# Fitting a nanobody to an acidic helix and its neighbouring strand

An acidic surface is a demanding place to bind, because carboxylates give up their water reluctantly and need new polar partners when buried. This site, on a carrier domain-containing protein from Nocardioides, mixes such groups with basic and aromatic side chains across a helix, a strand and nearby loops. Every structure and binding outcome here was computed, not measured.

Target sequence: MESLVDVMRVVVEPAVRAVLTDRELTSMHLTRDQLGGYSLSLVAVGETFQDWVVQDGVPHLTLADWRERLRSNLVDFVAESGFGWGQDREHGPLG

Starting nanobody: EVQLVESGGGVVQPGGSLRLSCAASGFTRFSGEMYWYRQAAGIERELIASITFTGYTMYVDSVKGRFTISRDNSENTMYLQMNSLRAEDTGLYYCAKRERGGLIPSISGLSGFAVWGQGTLVTVSS

Folding the sequences together gives this model.
Amino acid sequence: MESLVDVMRVVVEPAVRAVLTDRELTSMHLTRDQLGGYSLSLVAVGETFQDWVVQDGVPHLTLADWRERLRSNLVDFVAESGFGWGQDREHGPLG
Amino acid sequence: EVQLVESGGGVVQPGGSLRLSCAASGFTRFSGEMYWYRQAAGIERELIASITFTGYTMYVDSVKGRFTISRDNSENTMYLQMNSLRAEDTGLYYCAKRERGGLIPSISGLSGFAVWGQGTLVTVSS
């Protein structure tokens, strides 16, 4: 299983920075479960996002695959949030 | 009142194809990540494929290249095209939908999900 540092550096930080600005991001926490998987909880402009990241039981997925899945879910989160309603951030934080 | 209804299951010979559908109703917007799980006799329900609202897909190795997940957000429907079916694909197939702002799901999918279909049976008999 990948280390917390590697998951944060390779999966979480790149996906978050591709979708949210530093001003929008209030906090984030990456939690390791007992099975070696990780879960992300973050707050952006008063709205909470939660997702699972790098889980056992999906063999042969790369860290890049997990990063792209997370990025996609963050795009959806922003489009449905109050601060980003209707915005398409698939190509960056401001569209 | 949100419901997911699977359809398209049946009996097919090895090498055959089936297309499963998951129709969603009872909500105003069809958003969020959706999943296909399957359950063979004596085995816990397992994730086989997922699709995000924007269309990013994931597959477990045992179905990659043979199954294709897709969604039509205008029709509130998700699909699973199953080709090159094998006896080990036999089982009850469930669709599931992640709740917005809800629990963090596990890949096994047994806890934390709020909305599941009732399942559609796929039998691959030699």

Numbering runs sequentially along each chain and follows no antibody scheme. Each variant was compared with the parent sequence, meaning the best design up to that point.

## S31F and Y56K

With S31F and Y56K, predicted binding moved downward. Binder Ser31, in CDR1, had hydrogen-bonded to target Glu80, while Tyr56, in CDR2, had bonded to the target's Asp65 backbone and rested against Glu68 and Arg69. The variant could not be placed reliably, so the cause remained unclear. Neither substitution was kept.

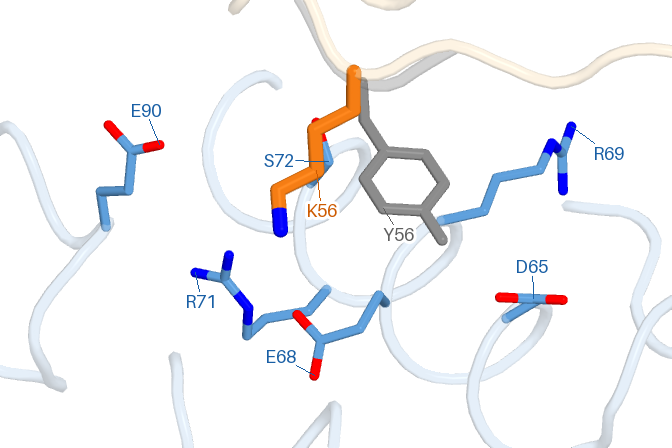
Y56K laid onto the earlier pose, with the old side chain gray, the new one orange, and target residues including Asp65, Glu68 and Arg69 blue. Dashes in these pictures mark polar contacts in a single prediction; only those that persist from model to model count as bonds in the text.

## Y56L and S106K

Y56L with S106K likely left modelled complex formation about the same. Leucine lost tyrosine's hydrogen bond but still touched target Asp65 and Arg69, and Lys106 in CDR3 reached target Trp52 and Gln55. These new contacts may have offset the loss of CDR2's hydrogen bonds to target Ser72. The parent sequence stayed.

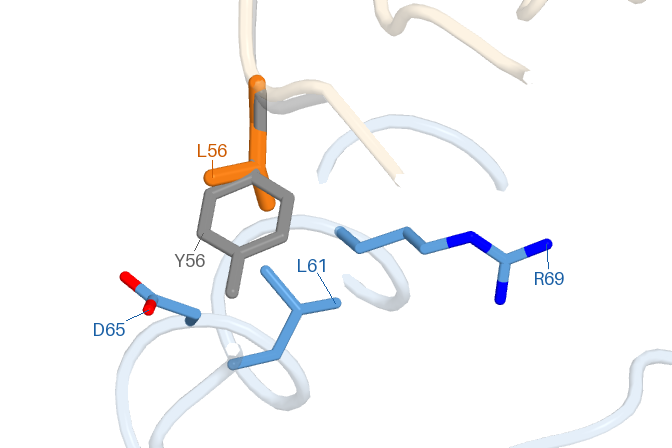
Y56L near target Leu61, Asp65 and Arg69, with the old binder laid onto the new pose.

## T54R and Y56W

Introducing T54R and Y56W gave an improvement in predicted binding. In CDR2, Arg54 traded threonine's hydrogen bond to target Ser72 for salt bridges with the target's Asp88 and Glu90. Binder Trp56 lay along target Asp65, Glu68 and Arg69. A long cation can reach acidic loops, and a broad ring can cover the aliphatic stems of charged residues, so either could have helped. Both were carried forward.

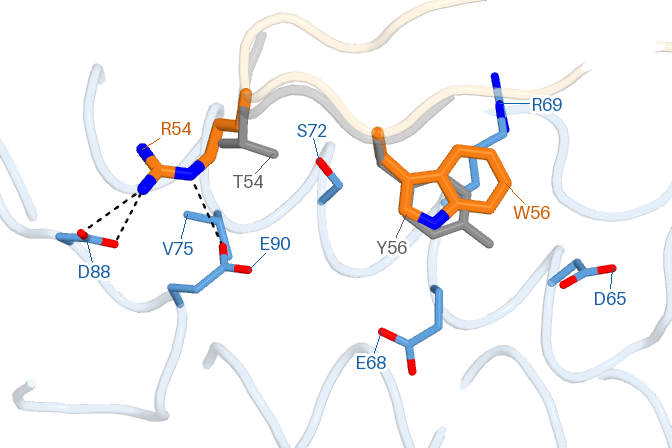
T54R and Y56W with target Asp65, Glu68, Arg69, Asp88 and Glu90.

## S31D

For S31D, the direction of predicted binding was downward. Binder Ser31 had hydrogen-bonded to target Glu80, whereas aspartate set a second negative charge beside it. Repulsion in place of a hydrogen bond was the natural inference, and serine was retained.

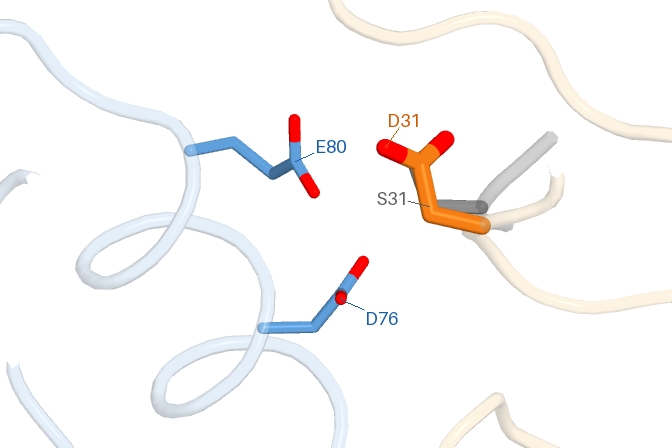
S31D beside target Asp76 and Glu80.

## T52S and R98Y

T52S with R98Y was predicted to disfavor complex formation. In CDR2, Ser52 lost threonine's hydrogen bond and packing with target Ser72. In CDR3, Arg98 had held the target strand through the Gln50 backbone and a salt bridge to Asp51, while neutral tyrosine found no lasting partner. Either loss could explain the decline, and the pair was dropped.

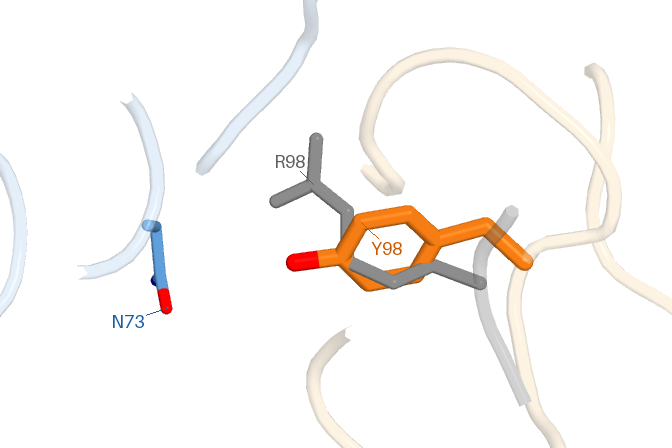
R98Y and target Asn73, with the old binder laid onto the new pose.

## M58H and G101I

Introducing M58H and G101I brought a large decline in predicted binding. Met58 in CDR2 had made a hydrophobic contact with target Leu61, and Gly101 in CDR3 had grazed the target strand. A polar histidine or a rigid, branched isoleucine might have fitted poorly, but no dependable pose emerged to distinguish these ideas. Neither was kept.

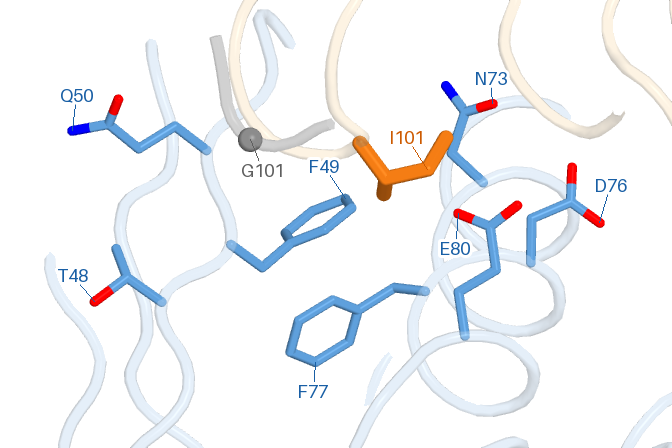
G101I among target Phe49, Gln50, Asn73, Asp76 and Phe77.

## R54T and W56F

With R54T and W56F, predicted binding moved in neither direction. Binder Thr54 gave up the salt bridges and regained its hydrogen bond to target Ser72, while Phe56 covered the same helical residues as tryptophan. The salt bridges therefore seemed dispensable, at least alongside phenylalanine. The parent sequence retained Arg54 and Trp56.

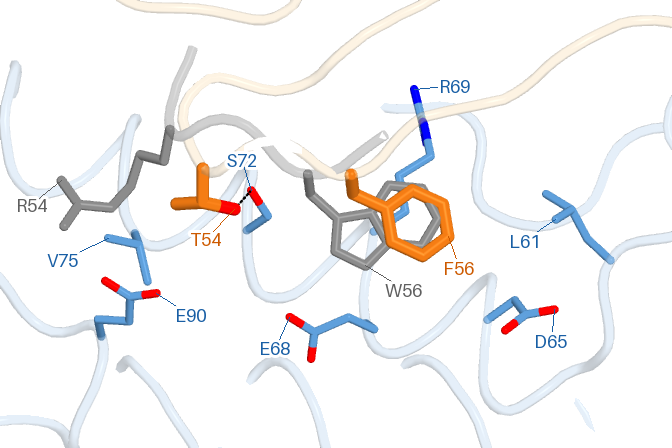
R54T and W56F with target Asp65, Glu68, Arg69, Ser72 and Glu90.

## G101Y

G101Y was predicted to favor complex formation. Where glycine had offered almost nothing, binder Tyr101 settled against target Phe49 and Phe77, hydrogen-bonded to target Asn73 and Asp76, and paired its backbone with that of target Gln50. Tyrosine probably suited this junction of strand and helix because it supplies both a ring for the aromatic neighbours and a hydroxyl for the polar ones. It joined the parent sequence.

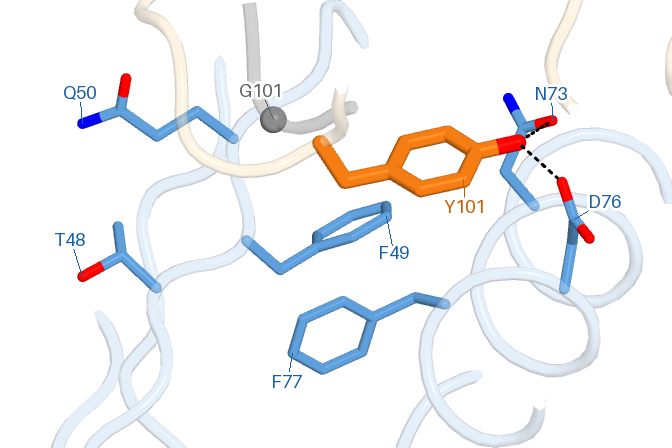
G101Y among target Phe49, Gln50, Asn73, Asp76 and Phe77.

## Y59H and Y101L

Introducing Y59H and Y101L produced a decline in expected binding. Binder position 59 had no persistent target contact before or after. Leu101 only brushed target Gln50, Asp76 and Phe77, losing tyrosine's hydrogen bonds. This suggested that hydrophobic bulk alone was insufficient, although an indirect effect of His59 could not be excluded. Both were discarded.

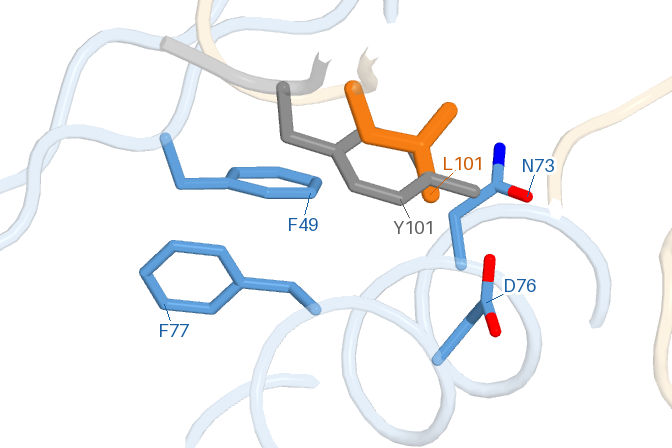
Y101L with target Phe49, Asn73, Asp76 and Phe77.

## I104L and I107T

For I104L with I107T, computed binding held roughly level. In CDR3, Leu104 lost a backbone hydrogen bond to target Gln50 but extended its packing to Asp51 and Trp52. Binder Thr107 sat against target Trp52 and Gln55, which isoleucine had only skimmed. This stretch appeared to tolerate modest reshaping, and the parent sequence stayed.

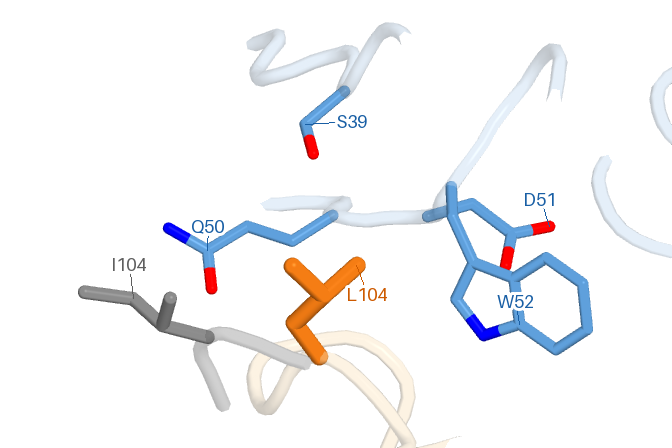
I104L with target Ser39, Gln50, Asp51 and Trp52.

## W56E and S106L

W56E with S106L was predicted to strongly disfavor complex formation. Binder Glu56 replaced a broad ring with a carboxylate near target Glu68, and binder Arg54 lost its bridge to target Glu90. Leu106 made no sustained contact, but serine had made little. Repulsion and lost packing at position 56 were thus the likelier causes. Neither substitution was kept.

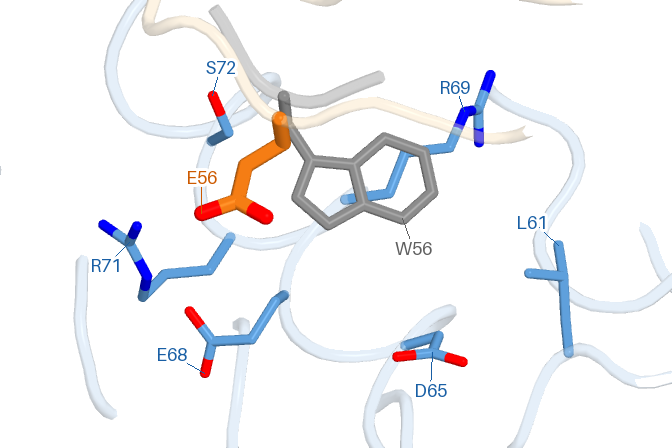
W56E near target Asp65, Glu68, Arg69 and Ser72.

## F53G and R54K

Introducing F53G and R54K gave no clear shift in predicted binding. In CDR2, Gly53 replaced ring packing against target Asp76 with a backbone hydrogen bond, which may have compensated. Binder Lys54 still touched target Val75 and bridged to Asp88, though no longer to Glu90. The parent sequence was unchanged.

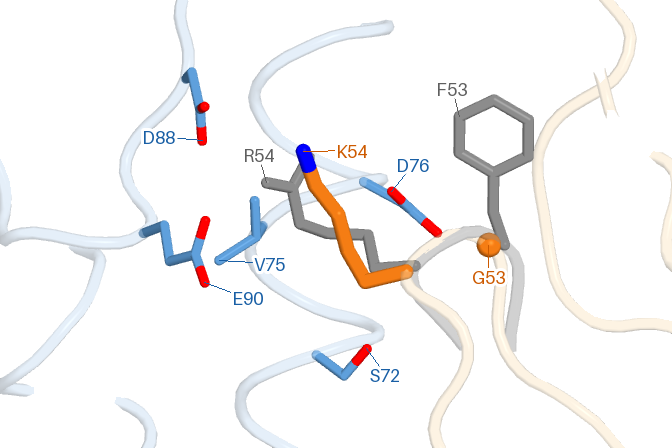
F53G and R54K with target Val75, Asp76, Asp88 and Glu90.

## R100K and I107N

With R100K and I107N, predicted binding stayed about level. In the parent's CDR3, Arg100 only grazed target Glu47, as Ile107 did target Trp52 and Gln55. Lysine found no regular partner and asparagine merely brushed target Gln34 and Leu35, so there was probably little to lose. Neither was adopted.

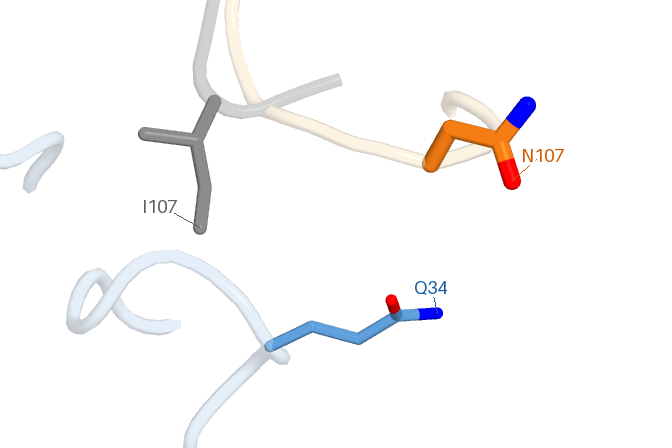
I107N near target Gln34, with the old binder laid onto the new pose.

## G102N and I104P

G102N with I104P was predicted to favor complex formation. Binder Asn102, like glycine, hardly met the target. Position 104 had bonded through its backbone to target Gln50; as proline it bonded to Trp52 and lay against Asp51 and Trp52. Neighbouring binder Leu103 took up the Gln50 bond and added packing, although some contacts with target Asn73 were lost.

Removing glycine and adding proline both restrict a backbone, so CDR3 may have been held in a shape that suited the strand. Both were carried forward, with their shares unresolved.

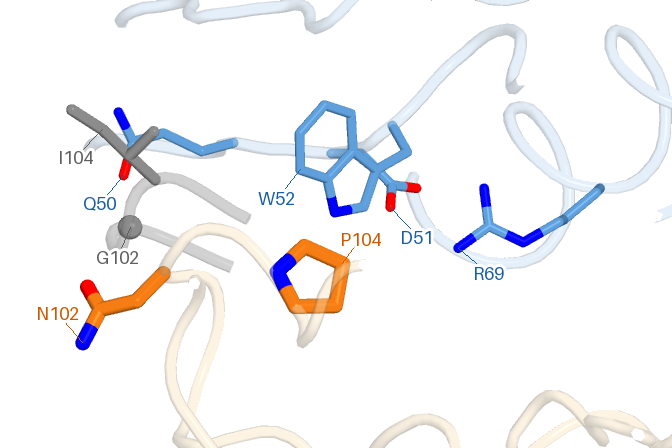
G102N and I104P along target Gln50, Asp51 and Trp52, with the old binder laid onto the new pose.

## S31I and R98Y

Introducing S31I and R98Y led to a steep decline in predicted binding. Binder Ile31 scarcely reached target Glu80, and Tyr98 again lost arginine's links to target Gln50 and Asp51. The nanobody shifted, and its Tyr101 lost hydrogen bonds to target Gln50 and Asp76. Arg98 may therefore help position CDR3, though it was never changed alone. The pair was dropped.

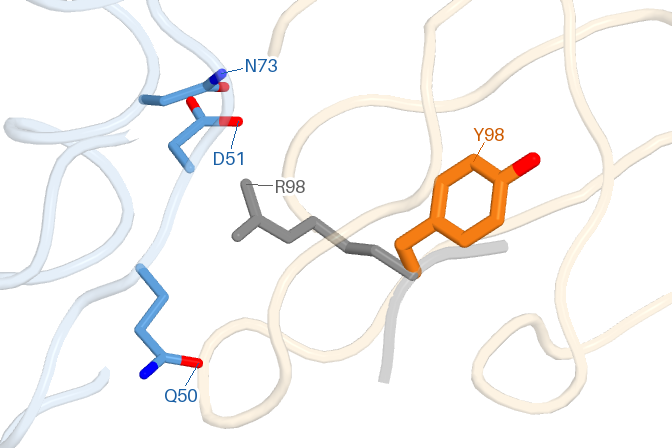
R98Y with target Gln50, Asp51 and Asn73.

## S31K and Y101K

S31K with Y101K likely disfavored complex formation, as modelled. Binder Lys31 touched target Glu80, as serine had, without forming a salt bridge. Lys101 kept the backbone pairing with target Gln50 and bridged to Glu47, but left Phe49, Asp76 and Phe77 behind. Complementary charge apparently could not replace tyrosine's fit, and neither was kept.

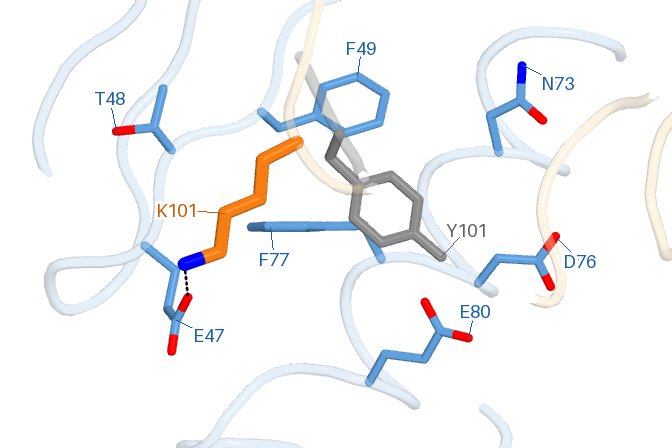
Y101K with target Glu47, Phe49, Asp76 and Phe77.

## What this target wants from a binder

The best design carried T54R, Y56W, G101Y, G102N and I104P. Its predicted binding ranked far above that of the start, with moderate confidence in the modelled interface.

Final nanobody: EVQLVESGGGVVQPGGSLRLSCAASGFTRFSGEMYWYRQAAGIERELIASITFRGWTMYVDSVKGRFTISRDNSENTMYLQMNSLRAEDTGLYYCAKRERYNLPPSISGLSGFAVWGQGTLVTVSS

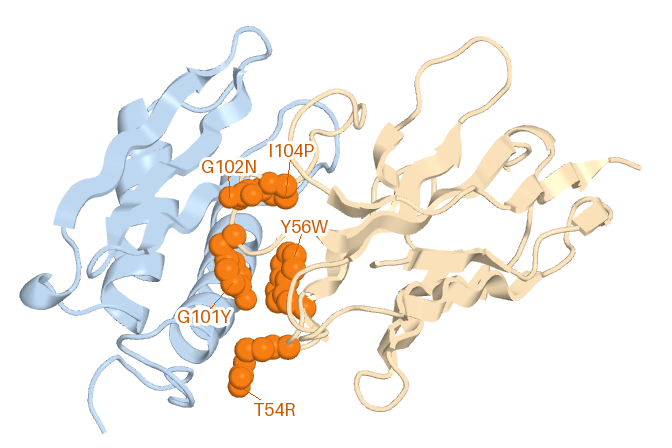
The final complex, with the target pale blue, the binder pale orange and side chains that differ from the start as orange spheres.

The predictions favored a CDR3 that joined the target's strand to its helix. Tyrosine at binder position 101 had the clearest support, combining aromatic packing with hydrogen bonds. Around it, they favored Arg98 paired with target Asp51, and the Asn102 and Pro104 combination, with Leu103 lying along the strand.

In CDR2, the favored design placed Thr52 against target Ser72, Met58 against target Leu61 and an uncharged, bulky side chain at position 56 along the helix. Arg54 reached the target's acidic loop, although variants with lysine or threonine there ranked similarly. Binder positions 53, 100 and 107 also tolerated change in the pairs tried.

The predictions argued against placing acids at binder positions 31 and 56, which faced target glutamates, and against replacing Tyr101 with leucine or lysine. Every variant that altered the small, polar Ser31 ranked lower, though only aspartate was tested alone. Even on this acidic surface, added positive charge did not reliably improve predicted binding.